Researcher: The target is RNA polymerase subunit sigma-70 from Actinomycetes: MESEKVLTAPELTALYDEYKAALLDIELAETLRESGNKDAATWEANSEQRMADAVSDIDALEINAFLASTMIADRYAIIGRLRSQERPVPWSKIGEILGMSKQAAQQWYGTYNLRPRTQNPTRHE

The starting minibinder has 64 residues: MSTEEIIGLIKFDISQLRKAKKEGDEEAVDRLLRRIMMFLAPVGPIPEAEELEEEVERILRMAS

A model of the two together, with the target as the first chain:
Amino acid sequence: MESEKVLTAPELTALYDEYKAALLDIELAETLRESGNKDAATWEANSEQRMADAVSDIDALEINAFLASTMIADRYAIIGRLRSQERPVPWSKIGEILGMSKQAAQQWYGTYNLRPRTQNPTRHE
Amino acid sequence: MSTEEIIGLIKFDISQLRKAKKEGDEEAVDRLLRRIMMFLAPVGPIPEAEELEEEVERILRMAS
């Protein structure tokens, strides 16, 4: 029986960072070639190898979606800590940081923890 | 690649973006804009990068 290894968040971050770096290198090589830079062929060969070693575009999207979800969970926890201080940070300040009204920030925070059954990124409910 | 070298590539792509915009080559405009934005990310928010972003905005507002 074979099983798939479950990657940790740091491992997924490293894979995603390498994917982004490989894409950047591909685009740098293209600009070097178009500008007539003599190093273009070397950059092209290196960037092609780097891209071949990176995760696929679809895997990169899956990793991106997971990391984004962890960032949102962290946001909830951070707001909770700010509200739990001896002198709580005002909702108006939290809203300013998040780019939303204080009412929207309060509502977002108050409803986040009340969805114990929302477990996937698809349209639910 | 150094920040100075990346800035040089951004300047080259901006010159090509201006040309594509004047020629009405929308596919090239879209391609070059995406590439310029990708190069700007590792440079960060330094004054020279801000000036380059402003030049891109001016180019995009040009009539074809």

Where do they meet?

Modeller: On a helical patch where target Leu23, Leu24, Leu28, Leu32 and Trp43 lie beside Thr31, Ser35 and the acidic Glu27, Glu30 and Glu34. The binder mainly uses its first two helices. None of these binders has been made or assayed, so structures and outcomes alike are predictions. Each candidate mutates the parent sequence, the best binder so far.

Researcher: In helix 1, Phe12 rests on target Thr31, Glu34 and Ser35, while Asp13 hydrogen-bonds to Thr31 near Glu34. Which way, if any, would Phe12 to Lys with Asp13 to Tyr move binding?

Modeller: Sharply downward, by prediction, with no reliable placement on the target. Lost aromatic packing may contribute, but either mutation could be responsible.

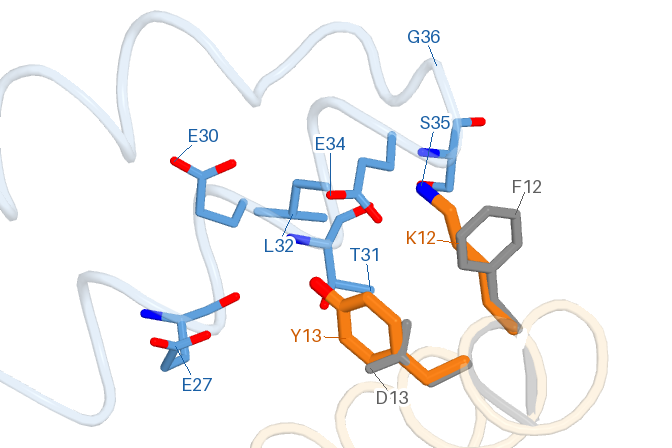
Phe12 to Lys and Asp13 to Tyr overlaid on the parent pose near target Thr31, Glu34 and Ser35, with old side chains gray, new ones orange and target residues blue. The close-ups each come from a single predicted structure, whose polar contacts are dashed; the text counts only contacts that most of the models share.

Researcher: If Phe12 to Asn, removing that same ring, were the only difference, would binding remain the same?

Modeller: No, it is predicted to fall steeply, leaving the docking uncertain. A small polar amide probably cannot replace the ring's broad surface.

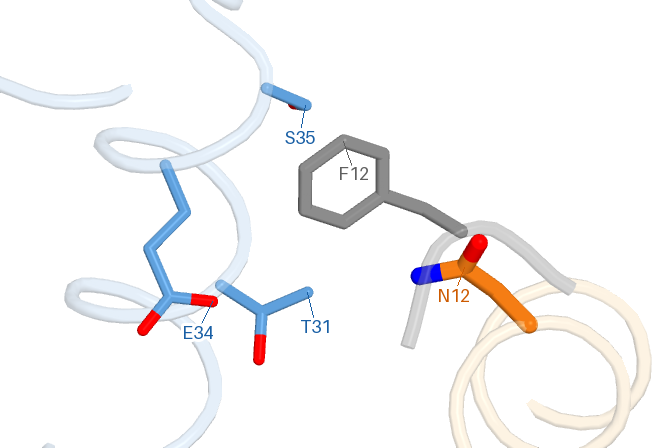
Phe12 to Asn beside target Thr31, Glu34 and Ser35.

Researcher: In helix 2, Arg31 forms a salt bridge with target Glu34, and Phe39 lies against target Leu24, Glu27, Leu28 and Thr31. Consider Arg31 to Lys with Phe39 to Met. Does that raise, lower or preserve binding?

Modeller: It lowers predicted binding greatly, and no dependable complex emerges. Flexible methionine may fill the ring's space poorly, though its effect isn't isolated.

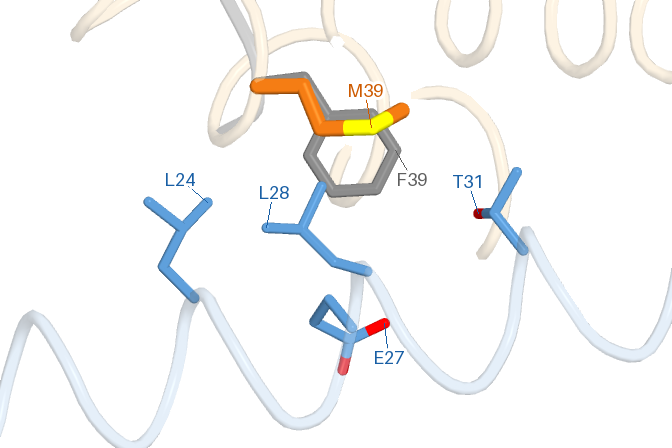
Phe39 to Met on the parent pose, near target Leu24, Glu27, Leu28 and Thr31.

Researcher: Leu9 in helix 1 touches target Thr31 and Leu32, and Asp13 bonds to that threonine. Does Leu9 to His with Asp13 to Leu improve or worsen binding?

Modeller: It worsens computed binding severely, with no clear pose. The pair plausibly spoils both a hydrophobic contact and a polar one.

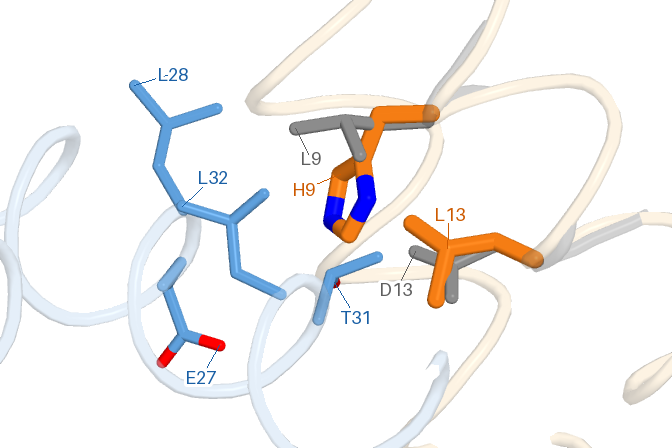
Leu9 to His and Asp13 to Leu on the parent pose, near target Thr31 and Leu32.

Researcher: Would Arg31 to Thr, replacing a bridge partner of target Glu34, give a stronger or weaker binder?

Modeller: Much weaker, as modelled, and its position is unresolved. Threonine is short and uncharged, suggesting that reach and positive charge matter here.

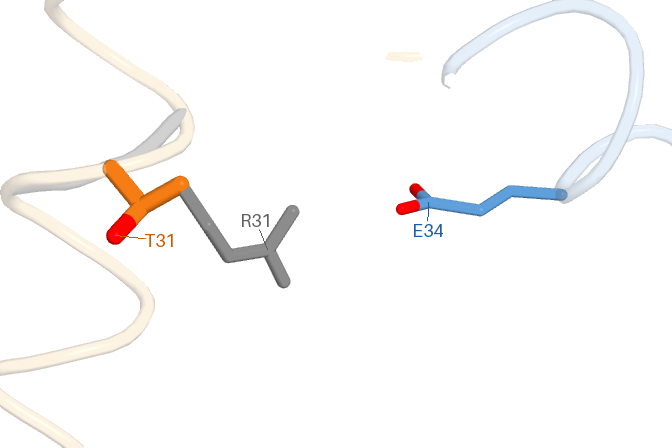
Arg31 to Thr on the parent pose, near target Glu34.

Researcher: Pro42 in helix 2 only grazes target Leu24. With Pro42 to Ala, would the binder hold more firmly?

Modeller: Yes, a firmer hold is predicted. Ala42 settles against Leu24 and binder Met1 reaches target Leu32, although Asp13 loses its hydrogen bond. Alanine may allow a more regular helix and a closer fit. This candidate becomes the parent sequence.

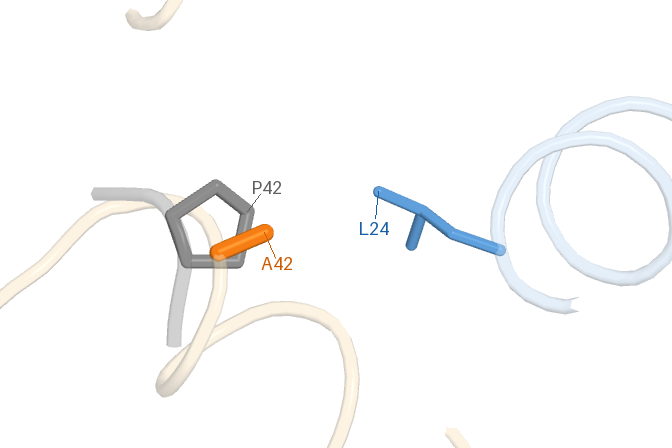
Pro42 to Ala beside target Leu24.

Researcher: Met1, in the opening loop, touches target Leu28, Leu32 and Trp43, and Leu9 meets target Thr31 and Leu32. Where would Met1 to Gly with Leu9 to Phe move binding?

Modeller: Far downward in the prediction, without a trustworthy pose. Glycine removes a hydrophobic side chain and phenylalanine may crowd its neighbours; either could explain it.

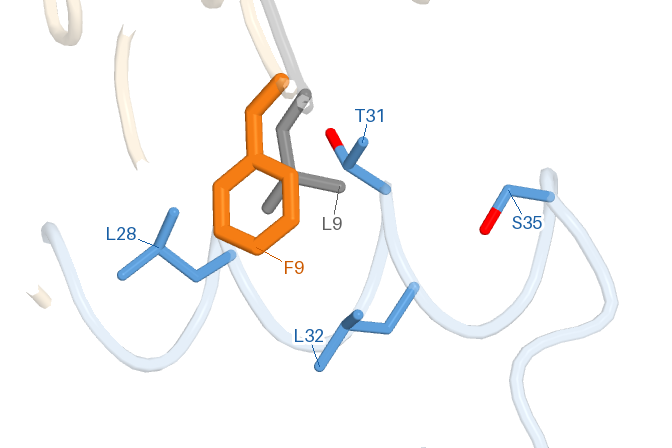
Leu9 to Phe near target Leu28, Thr31 and Leu32.

Researcher: Met38 in helix 2 covers target Leu23, Leu24 and Glu27, while Arg31 pairs with target Glu34. Would binding stay the same with Arg31 to Lys and Met38 to Trp?

Modeller: No, a large decrease is expected. Lys31 keeps the bridge, while Trp38 contacts target Lys20 and Leu23, leaving Leu24 and Glu27. That suggests the bulky ring fits badly, though lysine may share the blame.

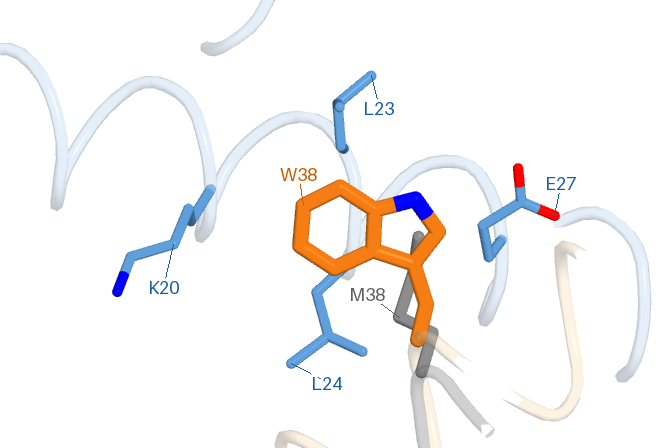
Met38 to Trp near target Lys20, Leu23, Leu24 and Glu27.

Researcher: Arg35 in helix 2 lies along target Glu27 and Thr31, hydrogen-bonding to Thr31 and bridging to Glu34. Leu9 touches target Thr31 and Leu32. Does Leu9 to Ile with Arg35 to Leu raise, lower or preserve binding?

Modeller: It lowers modelled binding drastically, and the contacts are uncertain. Leucine probably suits those acidic neighbours poorly, but branched isoleucine could also hurt.

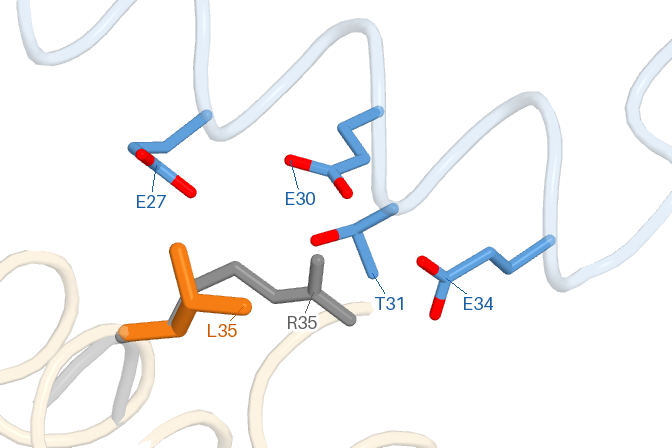
Arg35 to Leu on the parent pose, near target Glu27, Glu30, Thr31 and Glu34.

Researcher: With Leu9 against target Thr31 and Leu32, and Ala42 against target Leu24, does Leu9 to Phe plus Ala42 to Gly improve or worsen binding?

Modeller: It worsens predicted binding greatly, giving no convincing arrangement. Both candidates with Phe9 fare badly, hinting at crowding, but glycine could also loosen the helix.

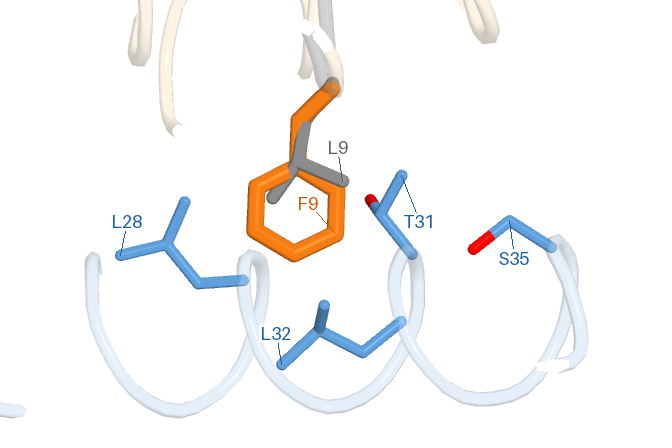
Leu9 to Phe on the parent pose, near target Thr31 and Leu32.

Researcher: Gln16 in helix 1 and Glu51 in helix 3 make no lasting target contact. Is the binder stronger or weaker with Gln16 to Glu and Glu51 to Ala?

Modeller: Neither; computed binding is comparable. The new residues don't engage the target either, and the parent sequence stays.

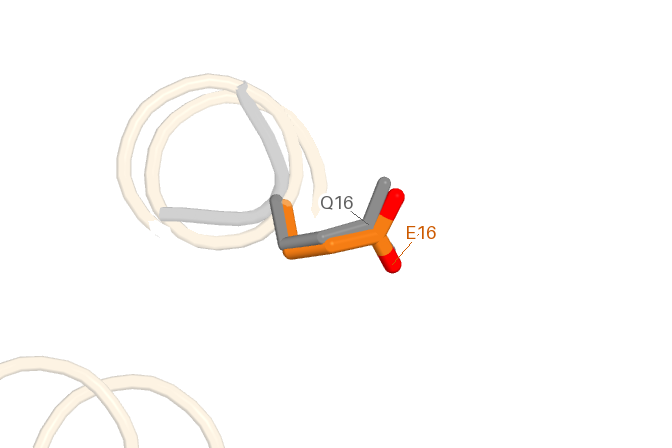
Gln16 to Glu, with no target residue close enough to draw.

Researcher: Phe12 rests on target Thr31, Glu34 and Ser35, while Ala41 in helix 2 has no regular target partner. Would Phe12 to Trp with Ala41 to Glu hold more firmly?

Modeller: Yes, more firmly by prediction. Trp12 lies against target Glu34 and Ser35, and Glu41 bridges to target Lys20. The larger ring, the charge pair or both may help. Both mutations carry forward.

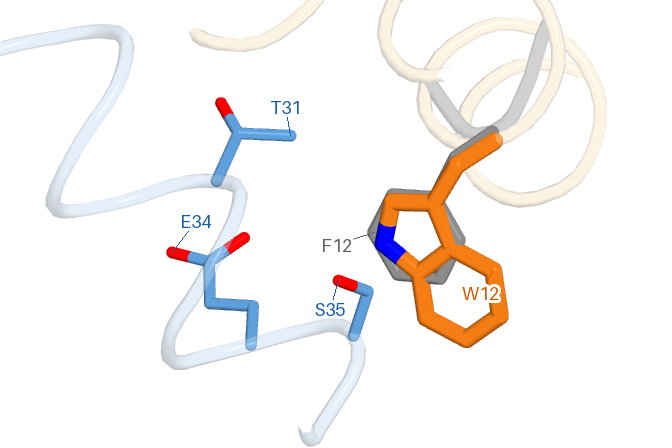
Phe12 to Trp beside target Thr31, Glu34 and Ser35.

Researcher: Asp13 sits near the like charge of target Glu34, and Leu33 in helix 2 is off the interface. Which way would Asp13 to Asn with Leu33 to Tyr move binding?

Modeller: Upward, as modelled. Asn13 hydrogen-bonds to target Thr31, and Tyr33 makes no consistent target contact. Binder Arg35 trades packing against target Glu27 and Thr31 for a bridge to Glu27, and Met1 leaves target Leu32. Relief of charge repulsion is plausible, although tyrosine could help indirectly. Both join the parent sequence.

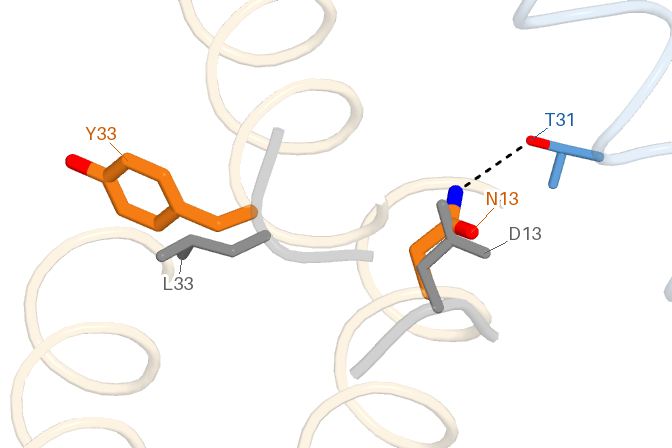
Asp13 to Asn and Leu33 to Tyr, with target Thr31.

Researcher: Arg35 now bridges target Glu27, Glu30 and Glu34. With Arg35 to Asn alone, would binding remain the same?

Modeller: No, predicted binding drops steeply, with no reliable pose. A short neutral side chain presumably cannot satisfy that acidic cluster.

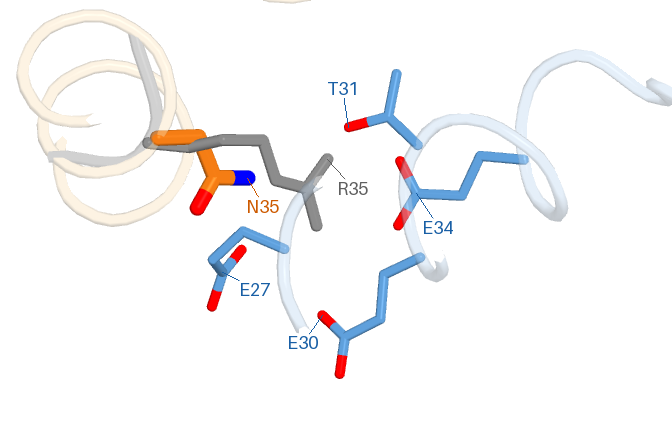
Arg35 to Asn on the parent pose, near target Glu27, Glu30 and Glu34.

Researcher: Consider Phe39 to Ile, where the ring meets target Leu24, Glu27, Leu28 and Thr31. Does it raise, lower or preserve binding?

Modeller: It lowers expected binding. Ile39 keeps only the leucines, and binder Met1 loses target Leu28, though Arg35 regains packing against target Glu27. Hydrophobicity without the ring's reach seems insufficient.

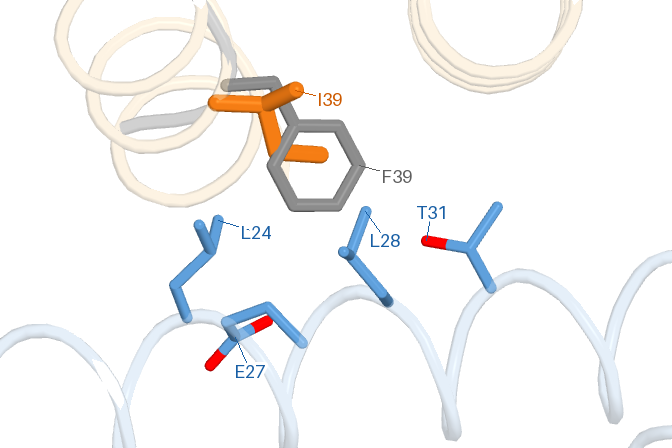
Phe39 to Ile near target Leu24, Glu27, Leu28 and Thr31.

Researcher: Trp12 now covers target Thr31, Glu34 and Ser35, and Gln16 has no steady partner. Does Trp12 to Phe with Gln16 to Lys improve or worsen binding?

Modeller: Neither; the prediction looks neutral, so the parent sequence stays. Phe12 keeps those contacts. Lys16 bridges to target Glu34 while binder Arg31 lets go, perhaps an even exchange.

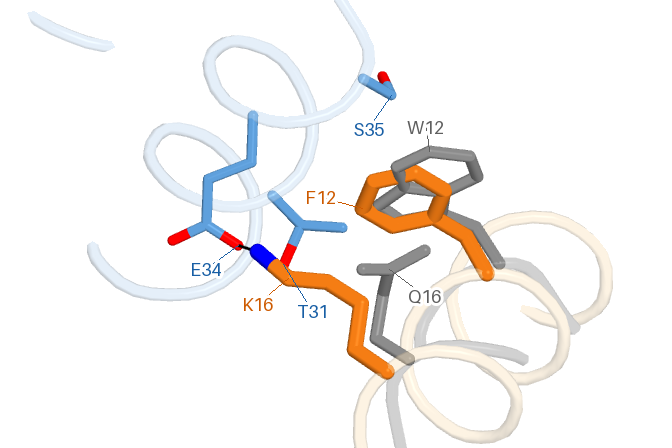
Trp12 to Phe and Gln16 to Lys near target Thr31, Glu34 and Ser35.

Researcher: Arg35 pairs with the target's glutamates, while Glu41 now only brushes target Lys20. Would Arg35 to Glu with Glu41 to Asp be stronger or weaker?

Modeller: Far weaker, by prediction, with no credible docking. Charge reversal likely repels the acidic cluster, though Asp41's share is unknown.

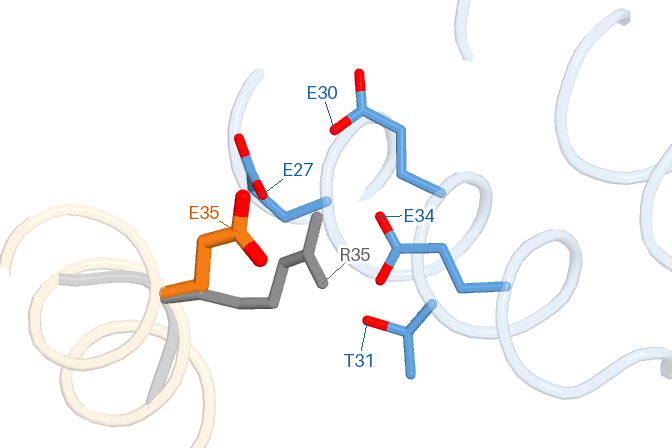
Arg35 to Glu on the parent pose, near target Glu27, Glu30 and Glu34.

Researcher: Trp12 touches target Thr31, Glu34 and Ser35, while Leu17 in helix 1 lacks lasting target contact. Would Trp12 to Phe with Leu17 to Met hold more firmly?

Modeller: No, about as firmly in the model, and neither is kept. Phe12 meets target Glu34 and Ser35, and Met17 stays uninvolved. Either ring seems adequate.

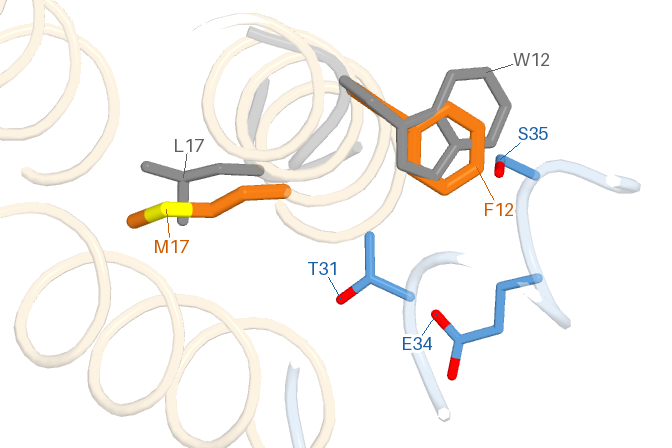
Trp12 to Phe and Leu17 to Met, with target Thr31, Glu34 and Ser35.

Researcher: Ile10 in helix 1 and Ile59 in helix 3 lie outside the interface. Which way, if any, would Ile10 to Thr with Ile59 to Val move binding?

Modeller: Predicted binding stays put, probably because neither replacement engages the target. The parent sequence is unchanged.

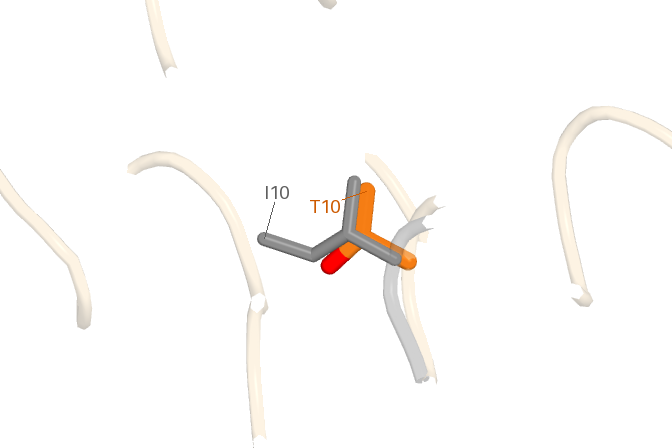
Ile10 to Thr, with no target residue close enough to draw.

Researcher: Which design is best overall?

Modeller: The one carrying Pro42 to Ala, Phe12 to Trp, Ala41 to Glu, Asp13 to Asn and Leu33 to Tyr. It has a confidently modelled interface and is predicted to bind far better than the start: MSTEEIIGLIKWNISQLRKAKKEGDEEAVDRLYRRIMMFLEAVGPIPEAEELEEEVERILRMAS

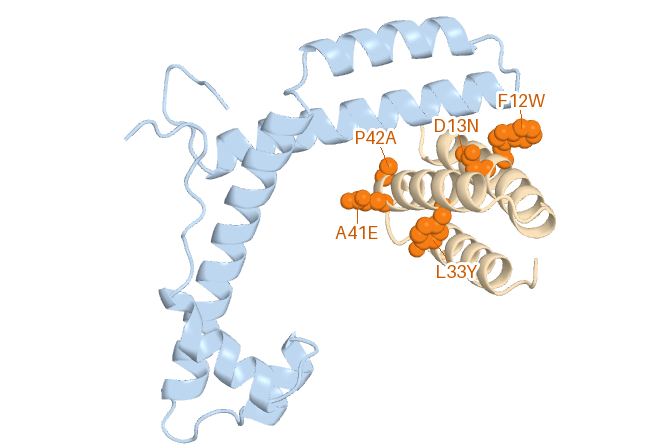
The final complex, with target pale blue, binder pale orange and side chains that differ from the start as orange spheres.

Researcher: What does this target want from a binder?

Modeller: The predictions favor long, positive side chains, Arg31 and Arg35, facing the target's glutamates. They also favor an aromatic ring at binder position 12, Phe39 across target Leu24 and Leu28, and small, helix-friendly Ala42. Hydrophobic Met1, Leu9 and Met38 and neutral, hydrogen-bonding Asn13 complete the binder's interface, though their evidence comes from paired mutations. Avoid polar replacements for the ring at 12, a smaller side chain at 39, and loss of positive charge at 31 or 35. Less certainly, avoid extra bulk at 9 or 38.